Scientist: The target is archaeal 30S ribosomal protein S8: MIMVNTLADALNVIKNAERARQKEVIVSPASKLIQRVLRIFQQHAYIGEFERYDDGRQGKFKVALLGRINQCEALLRLNYKFEQYEELERRLLPAPGLGIIILTTNEGIMTMSEADEKGIGGITLAYVY

The starting antibody Fv, with each chain numbered sequentially, is: VH: QVQLQESGPGLVKPSETLSLTCTVSGFSVEDYIMHWVRQAPGKGLEWLGVIDDEGVILYNTPFTSRLTISVDTSKNQFSLKLSSVTAADTAVYYCARNDLGSLDHWGQGTLVTVSS VL: EIVLTQSPDFQSVTPKEKVTITCRASQSIRTSLHWYQQKPDQSPKLLIKHASTLESGIPSRFSGSGSGTDFTLTINSLEAEDAATYYCQQGKDMELTFGQGTKLEIK

Computed backbone of the complex, before any changes:
């Protein structure tokens, strides 16, 4: 049985649509994780508005694309202490202050910058730049 | 209105598997980060593991090889299995709900005794 | 692993006195420190979250302070119902840890 990673599939669909210069893309199936990641992408201006609509199943997201994503990927789910964030940023992002890494923490899903400011550890989910 | 309740057998034989279920009401288990914590008689609190609201699981290091945490969203249940138990695993077991890093709601606890 | 050390382990106190319990973290946890009260044969109850924020429904005689590595729980006028064991807990990382507990008894 192949383990399906729907966040990885969603981000690949978005990345491919961005590279094809599409103005919008449909992400399926919808999930709470994907919604939370997309909200962070939106808050950092990597995507435009998105909306969930009912397809009689788990739903879908329609996502407005802004042409601002150079790369995005789901990450292997690894637990990091906040003291490790500077090294992780250097490994995953092209330059200091460029792009974001998204984590799940005890205080919710947030950017690594937010987690670092709070001094809390987390598990890696995705990045975008 | 938020309620958590642990259930399972009170007596487990050494080397067997302890199996517990936390049934929740007043919220959907899939919307919260959920923890298992235990307390040996007369001792302090010991964290066992967590499952977050996206299904990501982390176990306390000593338990990594013996502990399984799972969720059944259709039954609104959060479960624990601990294999190869010994007398050292005798404890009251609690499920607890995470709220921004604190545990704001706890079940009443269930005592599991490991005895031959 | 973040180790939390409470002091004292045990304290016998007179009603209406001020009680102070300390919790020391082995490394900085900023304000990710939470306090619980556990009465005999009961589950723990959250008192203070994020070092100093009183949980809803908890009497104002309870207060918390501190950041970094040193934290304090204060009961400003002890009542008989406050006889219990008190635990600190860090939530800085996904891996939670608890202090060993401080038992308060009423004289």
């Amino acid at each position: 049985m192949i383990m399906v990673n729907t966040l990885a599939d969603a981000l690949n669909v978005i990345k491919n649509a961005e590279r094809a210069r599409q103005k919008e893309v449909i992400v399926s199936p919808a999930s709470k994780l994907i919604q939370r990641v997309l909200r962070i992408f939106q808050q950092h201006a990597y995507i435009g508005e998105f909306e969930r609509y009912d397809d009689g199943r788990q739903g879908k997201f329609k996502v407005a694309l802004l042409g601002r994503i150079n790369q995005c990927e789901a990450l292997l789910r690894l637990n990091y202490k906040f003291e490790q964030y500077e090294e992780l940023e250097r490994r995953l992002l092209p330059a200091p202050g460029l792009g974001i890494i998204i984590l799940t923490t005890n205080e919710g899903i947030m950017t690594m910058s937010e987690a670092d400011e709070k001094g809390i550890g987390g598990i890696t989910l995705a990045y975008v730049y | 209105q938020v309620q958590l309740q642990e259930s399972g057998p009170g007596l487990v034989k050494p080397s067997e598997t302890l199996s517990l279920t936390c049934t929740v009401s007043g919220f959907s288990v899939e919307d919260y980060i959920m923890h298992w914590v235990r307390q040996a008689p007369g001792k302090g609190l010991e964290w066992l593991g967590v499952i977050d609201d996206e299904g990501v699981i982390l176990y306390n290091t000593p338990f990594t090889s013996r502990l399984t945490i799972s969720v059944d969203t259709s039954k609104n249940q959060f479960s624990l299995k601990l294999s190869s138990v010994t007398a050292a695993d005798t404890a009251v077991y609690y499920c607890a709900r995470n709220d921004l890093g604190s545990l704001d709601h706890w079940g009443q606890g269930t005592l599991v005794t490991v005895s031959s | 692993e973040i180790v939390l050390t409470q002091s004292p382990d045990f304290q016998s106190v007179t009603p209406k006195e001020k009680v102070t319990i300390t919790c020391r973290a082995s490394q900085s946890i900023r304000t990710s420190l939470h306090w619980y009260q556990q009465k005999p044969d009961q589950s723990p109850k959250l008192l203070i979250k994020h070092a100093s924020t009183l949980e809803s429904g908890i009497p104002s005689r309870f207060s918390g302070s501190g950041s970094g590595t040193d934290f304090t729980l204060t009961i400003n006028s002890l009542e008989a119902e406050d006889a219990a064991t008190y635990y600190c807990q860090q939530g800085k990382d996904m891996e939670l840890t608890f202090g060993q507990g401080t038992k308060l008894e009423i004289k």

Colleague: All structures and effects of edits are computed predictions, not measurements.

Scientist: The first mutant is VL S32Y, where the serine only grazes target E107. Does it favour or disfavour binding?

Colleague: It favours predicted binding and becomes the incumbent, the design we build on. The tyrosine hydrogen-bonds to the target's K118 backbone and rests against I120. Its longer reach probably helps here, although VL R30 and VL E95 lose contacts.

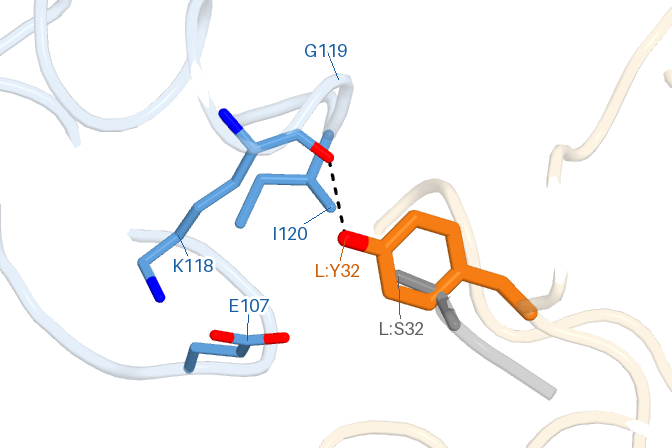
VL S32Y beside target E107, K118, G119 and I120, with the old side chain gray, the new one orange and the target blue. Dashes in these pictures mark polar contacts in a single prediction; the description keeps to bonds found in a majority of the models.

Scientist: VL G91S comes with VL E95R. The glycine's backbone hydrogen-bonds to target N106, and the glutamate skims target N79. What does the pair do to affinity?

Colleague: It reduces predicted affinity, so neither edit is kept. The serine adds packing against target N106, the arginine hardly reaches N79, and VH N98 loses its bond to the N106 backbone. This mutant alone cannot show which edit is responsible.

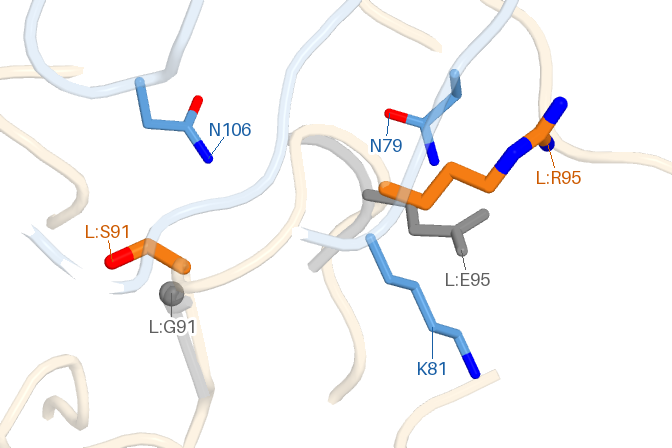
VL G91S and VL E95R with target N79, K81 and N106.

Scientist: VL L96 sits at the fringe of target N106. Would VL L96A bind more weakly than the incumbent, or more strongly?

Colleague: Probably neither; the predictions are roughly equal, and the incumbent stays. Alanine has no steady target contact, suggesting that the leucine contributes little directly.

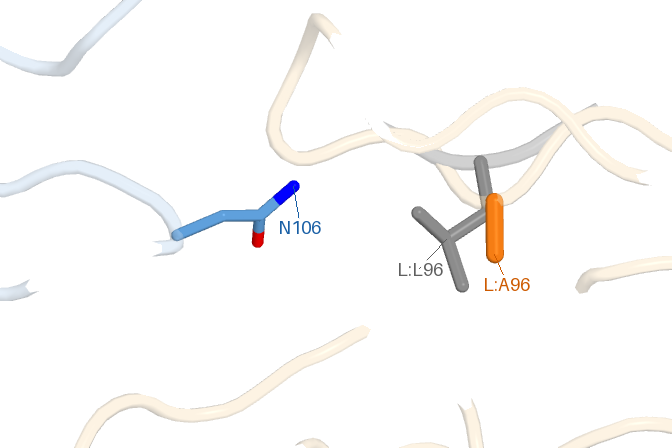
VL L96A near target N106.

Scientist: Comment on VL G91R, again at the glycine whose backbone bonds to target N106.

Colleague: It strongly disfavours predicted binding and is dropped. No reliable bound arrangement emerges, so there are no contacts to interpret. Arginine may simply be too bulky where the loop approaches the target so closely.

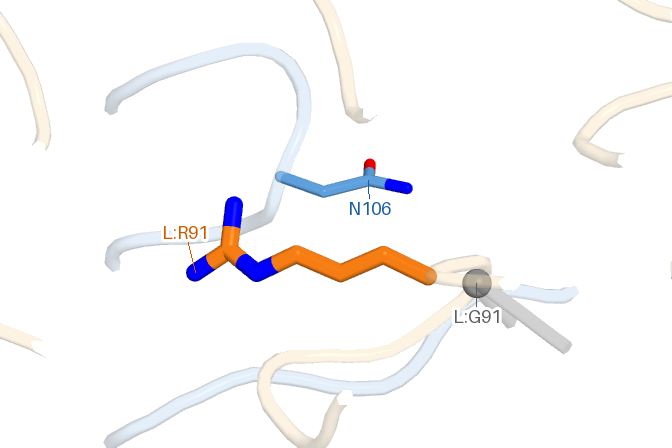
VL G91R near target N106.

Scientist: VH L58 lies against target N79 and I123. What does VH L58N do to affinity?

Colleague: It is predicted to reduce it, so leucine stays. Asparagine still meets target I123 but loses N79. A polar amide probably covers this patch less well than a hydrophobic side chain.

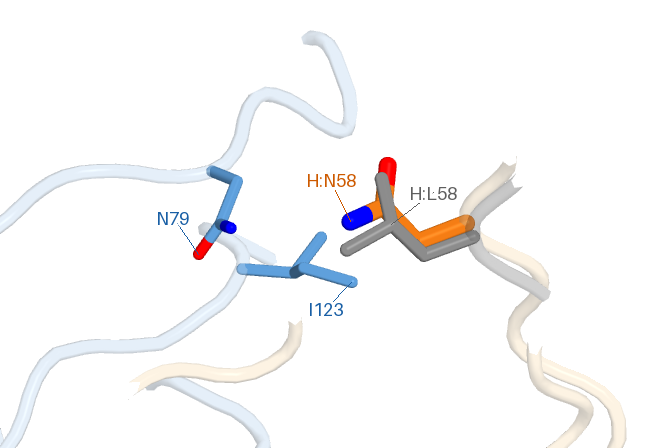
VH L58N with target N79 and I123.

Scientist: Take VL G91S by itself, at that backbone contact with target N106. Weaker or stronger?

Colleague: Stronger, the prediction says, and it becomes the incumbent. Serine keeps the backbone bond and nestles against target N106. VH G101 gains a backbone bond to that same residue and VL H50 bonds to target E107, though VH I33 and VH E54 lose contacts. A small side chain seems to fit where arginine cannot. This also implicates VL E95R in the earlier pair's decline.

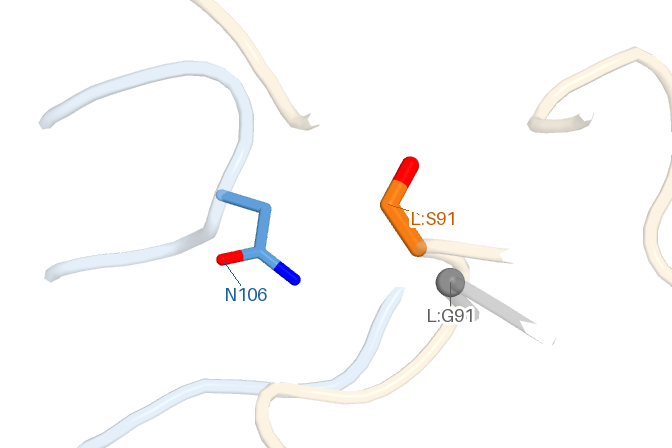
VL G91S beside target N106.

Scientist: Now VH D31M with VL M94G. The aspartate forms a salt bridge with target K32, and the methionine contacts target N79, T105, N106 and I123. Is binding favoured or disfavoured?

Colleague: Heavily disfavoured in the prediction, and the incumbent stands. The complex is too uncertain to read. Losing either a charge pair or a broadly packed side chain could be costly, but their effects cannot be separated here.

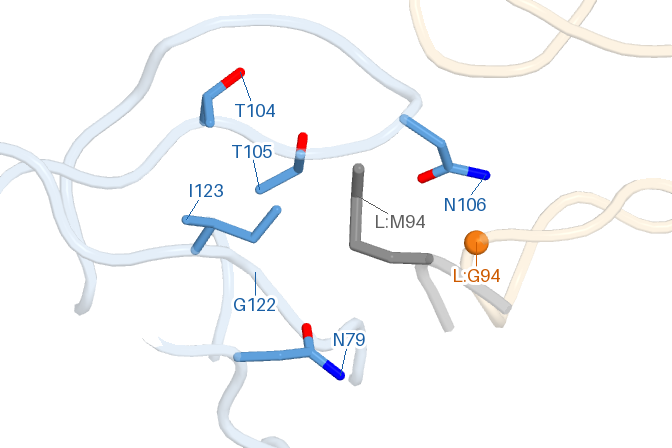
VL M94G with target N79, T104, T105, N106, G122 and I123.

Scientist: VL R30 hydrogen-bonds to the backbones of target E117 and K118 and leans on the latter. What does VL R30Y do to affinity?

Colleague: It sharply reduces predicted affinity, so arginine stays. Tyrosine rests on target G119 without those bonds, and VL H50, VL S91 and VL E95 lose contacts too. Arginine's flexible, hydrogen-donating side chain probably suits the backbone carbonyls at this helix end better than a rigid ring.

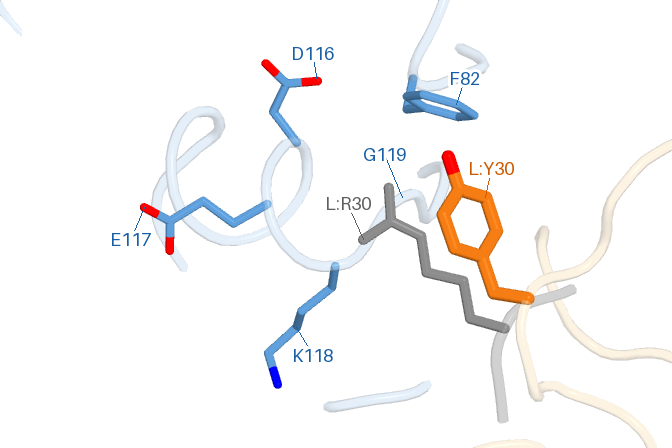
VL R30Y with target F82, D116, E117, K118 and G119.

Scientist: VH N98 now only brushes target N106. Would VH N98L bind more weakly or more strongly?

Colleague: More strongly, as modelled, and it is carried forward. Leucine packs against target N106, apparently supplying a closer fit. Even a polar target residue offers surface for a nonpolar neighbour.

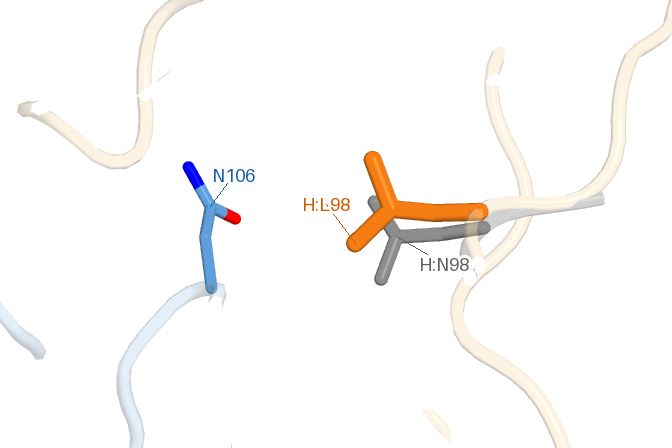
VH N98L beside target N106.

Scientist: Comment on VH I33H, where the isoleucine makes only marginal contact with target T105.

Colleague: It favours predicted binding and joins the incumbent. Histidine hydrogen-bonds to target T104, which isoleucine's hydrocarbon side chain cannot do. That added bond is the likely benefit.

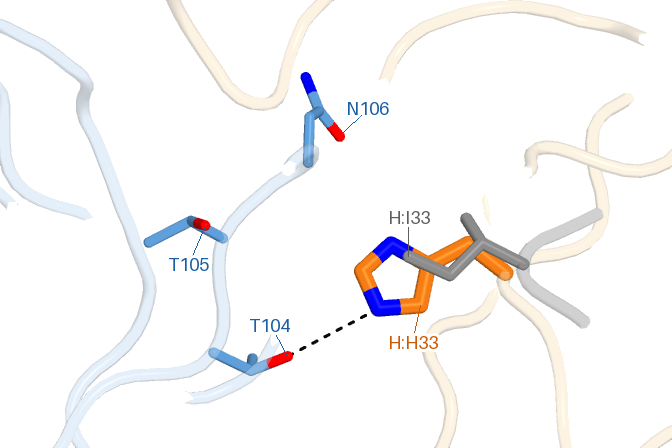
VH I33H with target T104, T105 and N106.

Scientist: VH L100 rests against target E107. What does VH L100I do to affinity?

Colleague: It leaves predicted affinity about the same, so leucine remains. Isoleucine meets the same target residue, suggesting that either shape serves. VL K92 loses its salt bridge to target E83 at no evident cost.

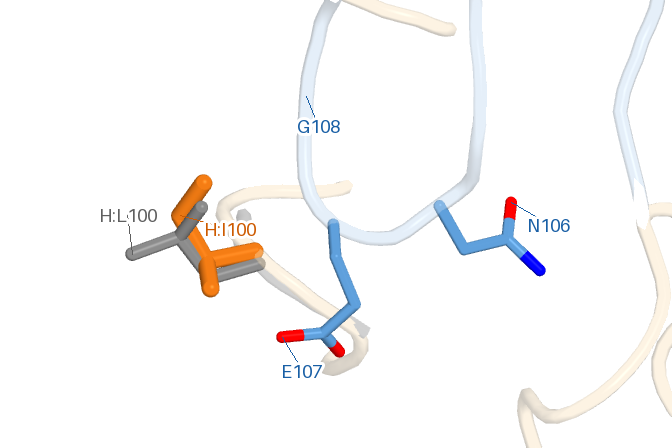
VH L100I with target N106, E107 and G108.

Scientist: VH G55M comes with VL Q27N. The glycine just skirts target M3, as the glutamine does target E83. Weaker or stronger?

Colleague: Roughly equal in the prediction, and the incumbent is unchanged. Methionine settles against target M3, while asparagine has no lasting contact. Both positions may be peripheral, though opposing effects could also cancel.

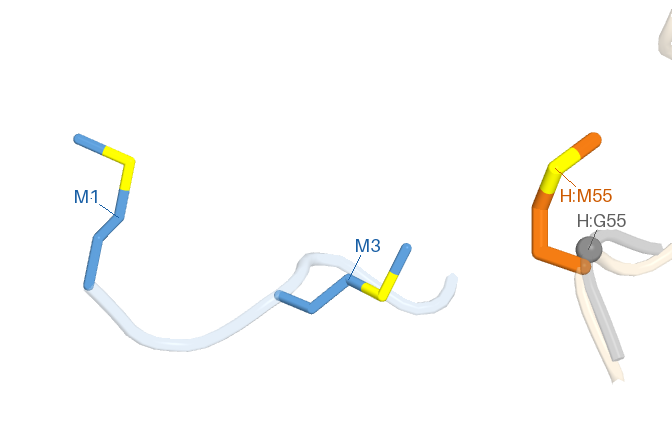
VH G55M near target M1 and M3.

Scientist: VL M94 now spans target N79, T105, G122 and I123. Does VL M94N favour or disfavour binding?

Colleague: It disfavours predicted binding, so methionine stays. Of those target contacts, asparagine retains only I123. It is probably too short and polar to fill the space that flexible methionine occupies.

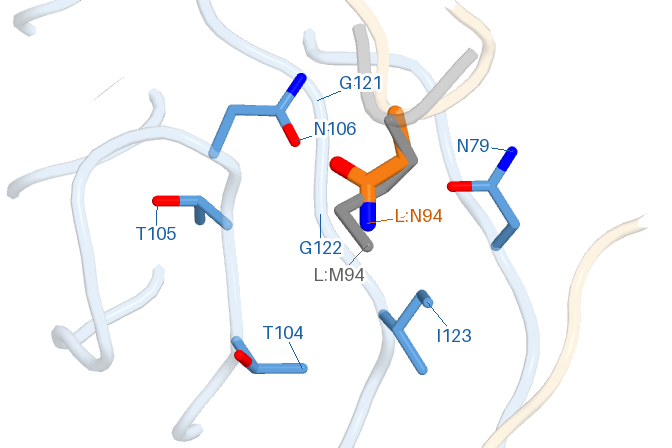
VL M94N with target N79, T104, T105, N106, G121, G122 and I123.

Scientist: Consider VH D52V with VH D53E. VH D52 grazes target T104 and I123, while VH D53 forms a salt bridge with target R36 and a hydrogen bond with T104. What happens to affinity?

Colleague: Predicted affinity rises, and both edits are kept. Valine packs against target I123. Glutamate gives up the salt bridge but keeps the hydrogen bond and lies along target L33, T104 and I109. Better coverage of this largely nonpolar surface may explain the gain, even as VH V56 and VH L58 lose target I123. Neither edit can take the credit alone.

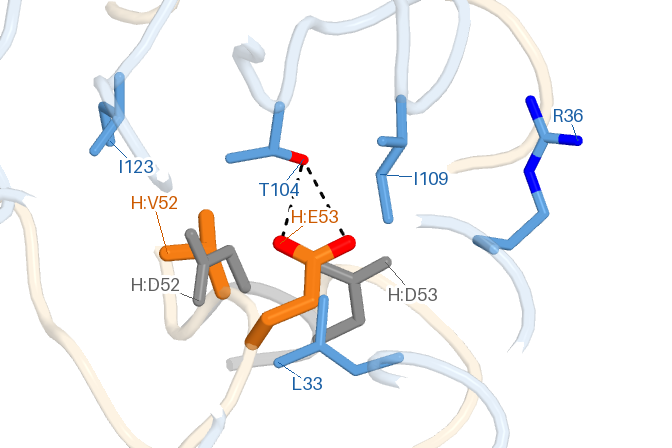
VH D52V and VH D53E with target L33, R36, T104, I109 and I123.

Scientist: VL Y32S restores the starting serine. The tyrosine contacts target E107, K118 and I120 and bonds to the K118 backbone. Weaker or stronger?

Colleague: Probably neither; predicted binding is similar, and the incumbent keeps tyrosine. Serine scarcely reaches target E107 and I120, and VL R30 and VL H50 lose hydrogen bonds, though VL R30 gains contact with target G119. The contacts do not explain the tie. Perhaps the intervening edits make tyrosine less necessary.

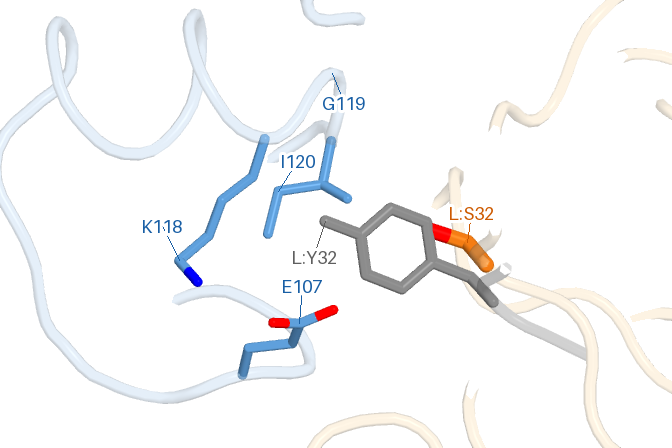
VL Y32S with target E107, K118, G119 and I120.

Scientist: Which design ranks best overall?

Colleague: The one with VH I33H, D52V, D53E and N98L, plus VL S32Y and G91S. Its interface is confidently modelled, and it is predicted to bind far better than the start: VH: QVQLQESGPGLVKPSETLSLTCTVSGFSVEDYHMHWVRQAPGKGLEWLGVIVEEGVILYNTPFTSRLTISVDTSKNQFSLKLSSVTAADTAVYYCARLDLGSLDHWGQGTLVTVSS VL: EIVLTQSPDFQSVTPKEKVTITCRASQSIRTYLHWYQQKPDQSPKLLIKHASTLESGIPSRFSGSGSGTDFTLTINSLEAEDAATYYCQQSKDMELTFGQGTKLEIK

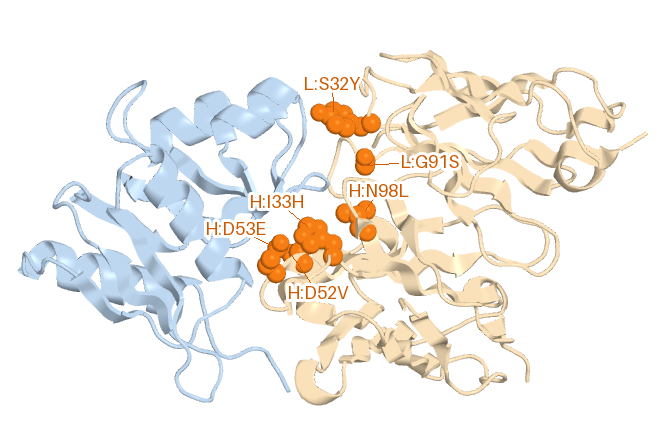
The final complex, with the target pale blue, the binder pale orange and side chains that differ from the start as orange spheres.

Scientist: What does this target want from a binder?

Colleague: The predictions favour a close fit around target T104 to E107: a small serine at VL 91, leucine at VH 98, a hydrogen-bonding histidine at VH 33, and leucine or isoleucine at VH 100. Around target N79 and I123 they favour hydrophobic side chains, methionine at VL 94 and leucine at VH 58, with the VH V52 and VH E53 pair extending coverage towards target L33. The target backbone at E117 and K118 is best served by arginine at VL 30, while tyrosine at VL 32 helps early but appears dispensable later.

They argue against arginine at VL 91 and probably VL 95, tyrosine at VL 30, asparagine at VH 58 or VL 94, and removing the VH D31 charge together with the VL M94 side chain.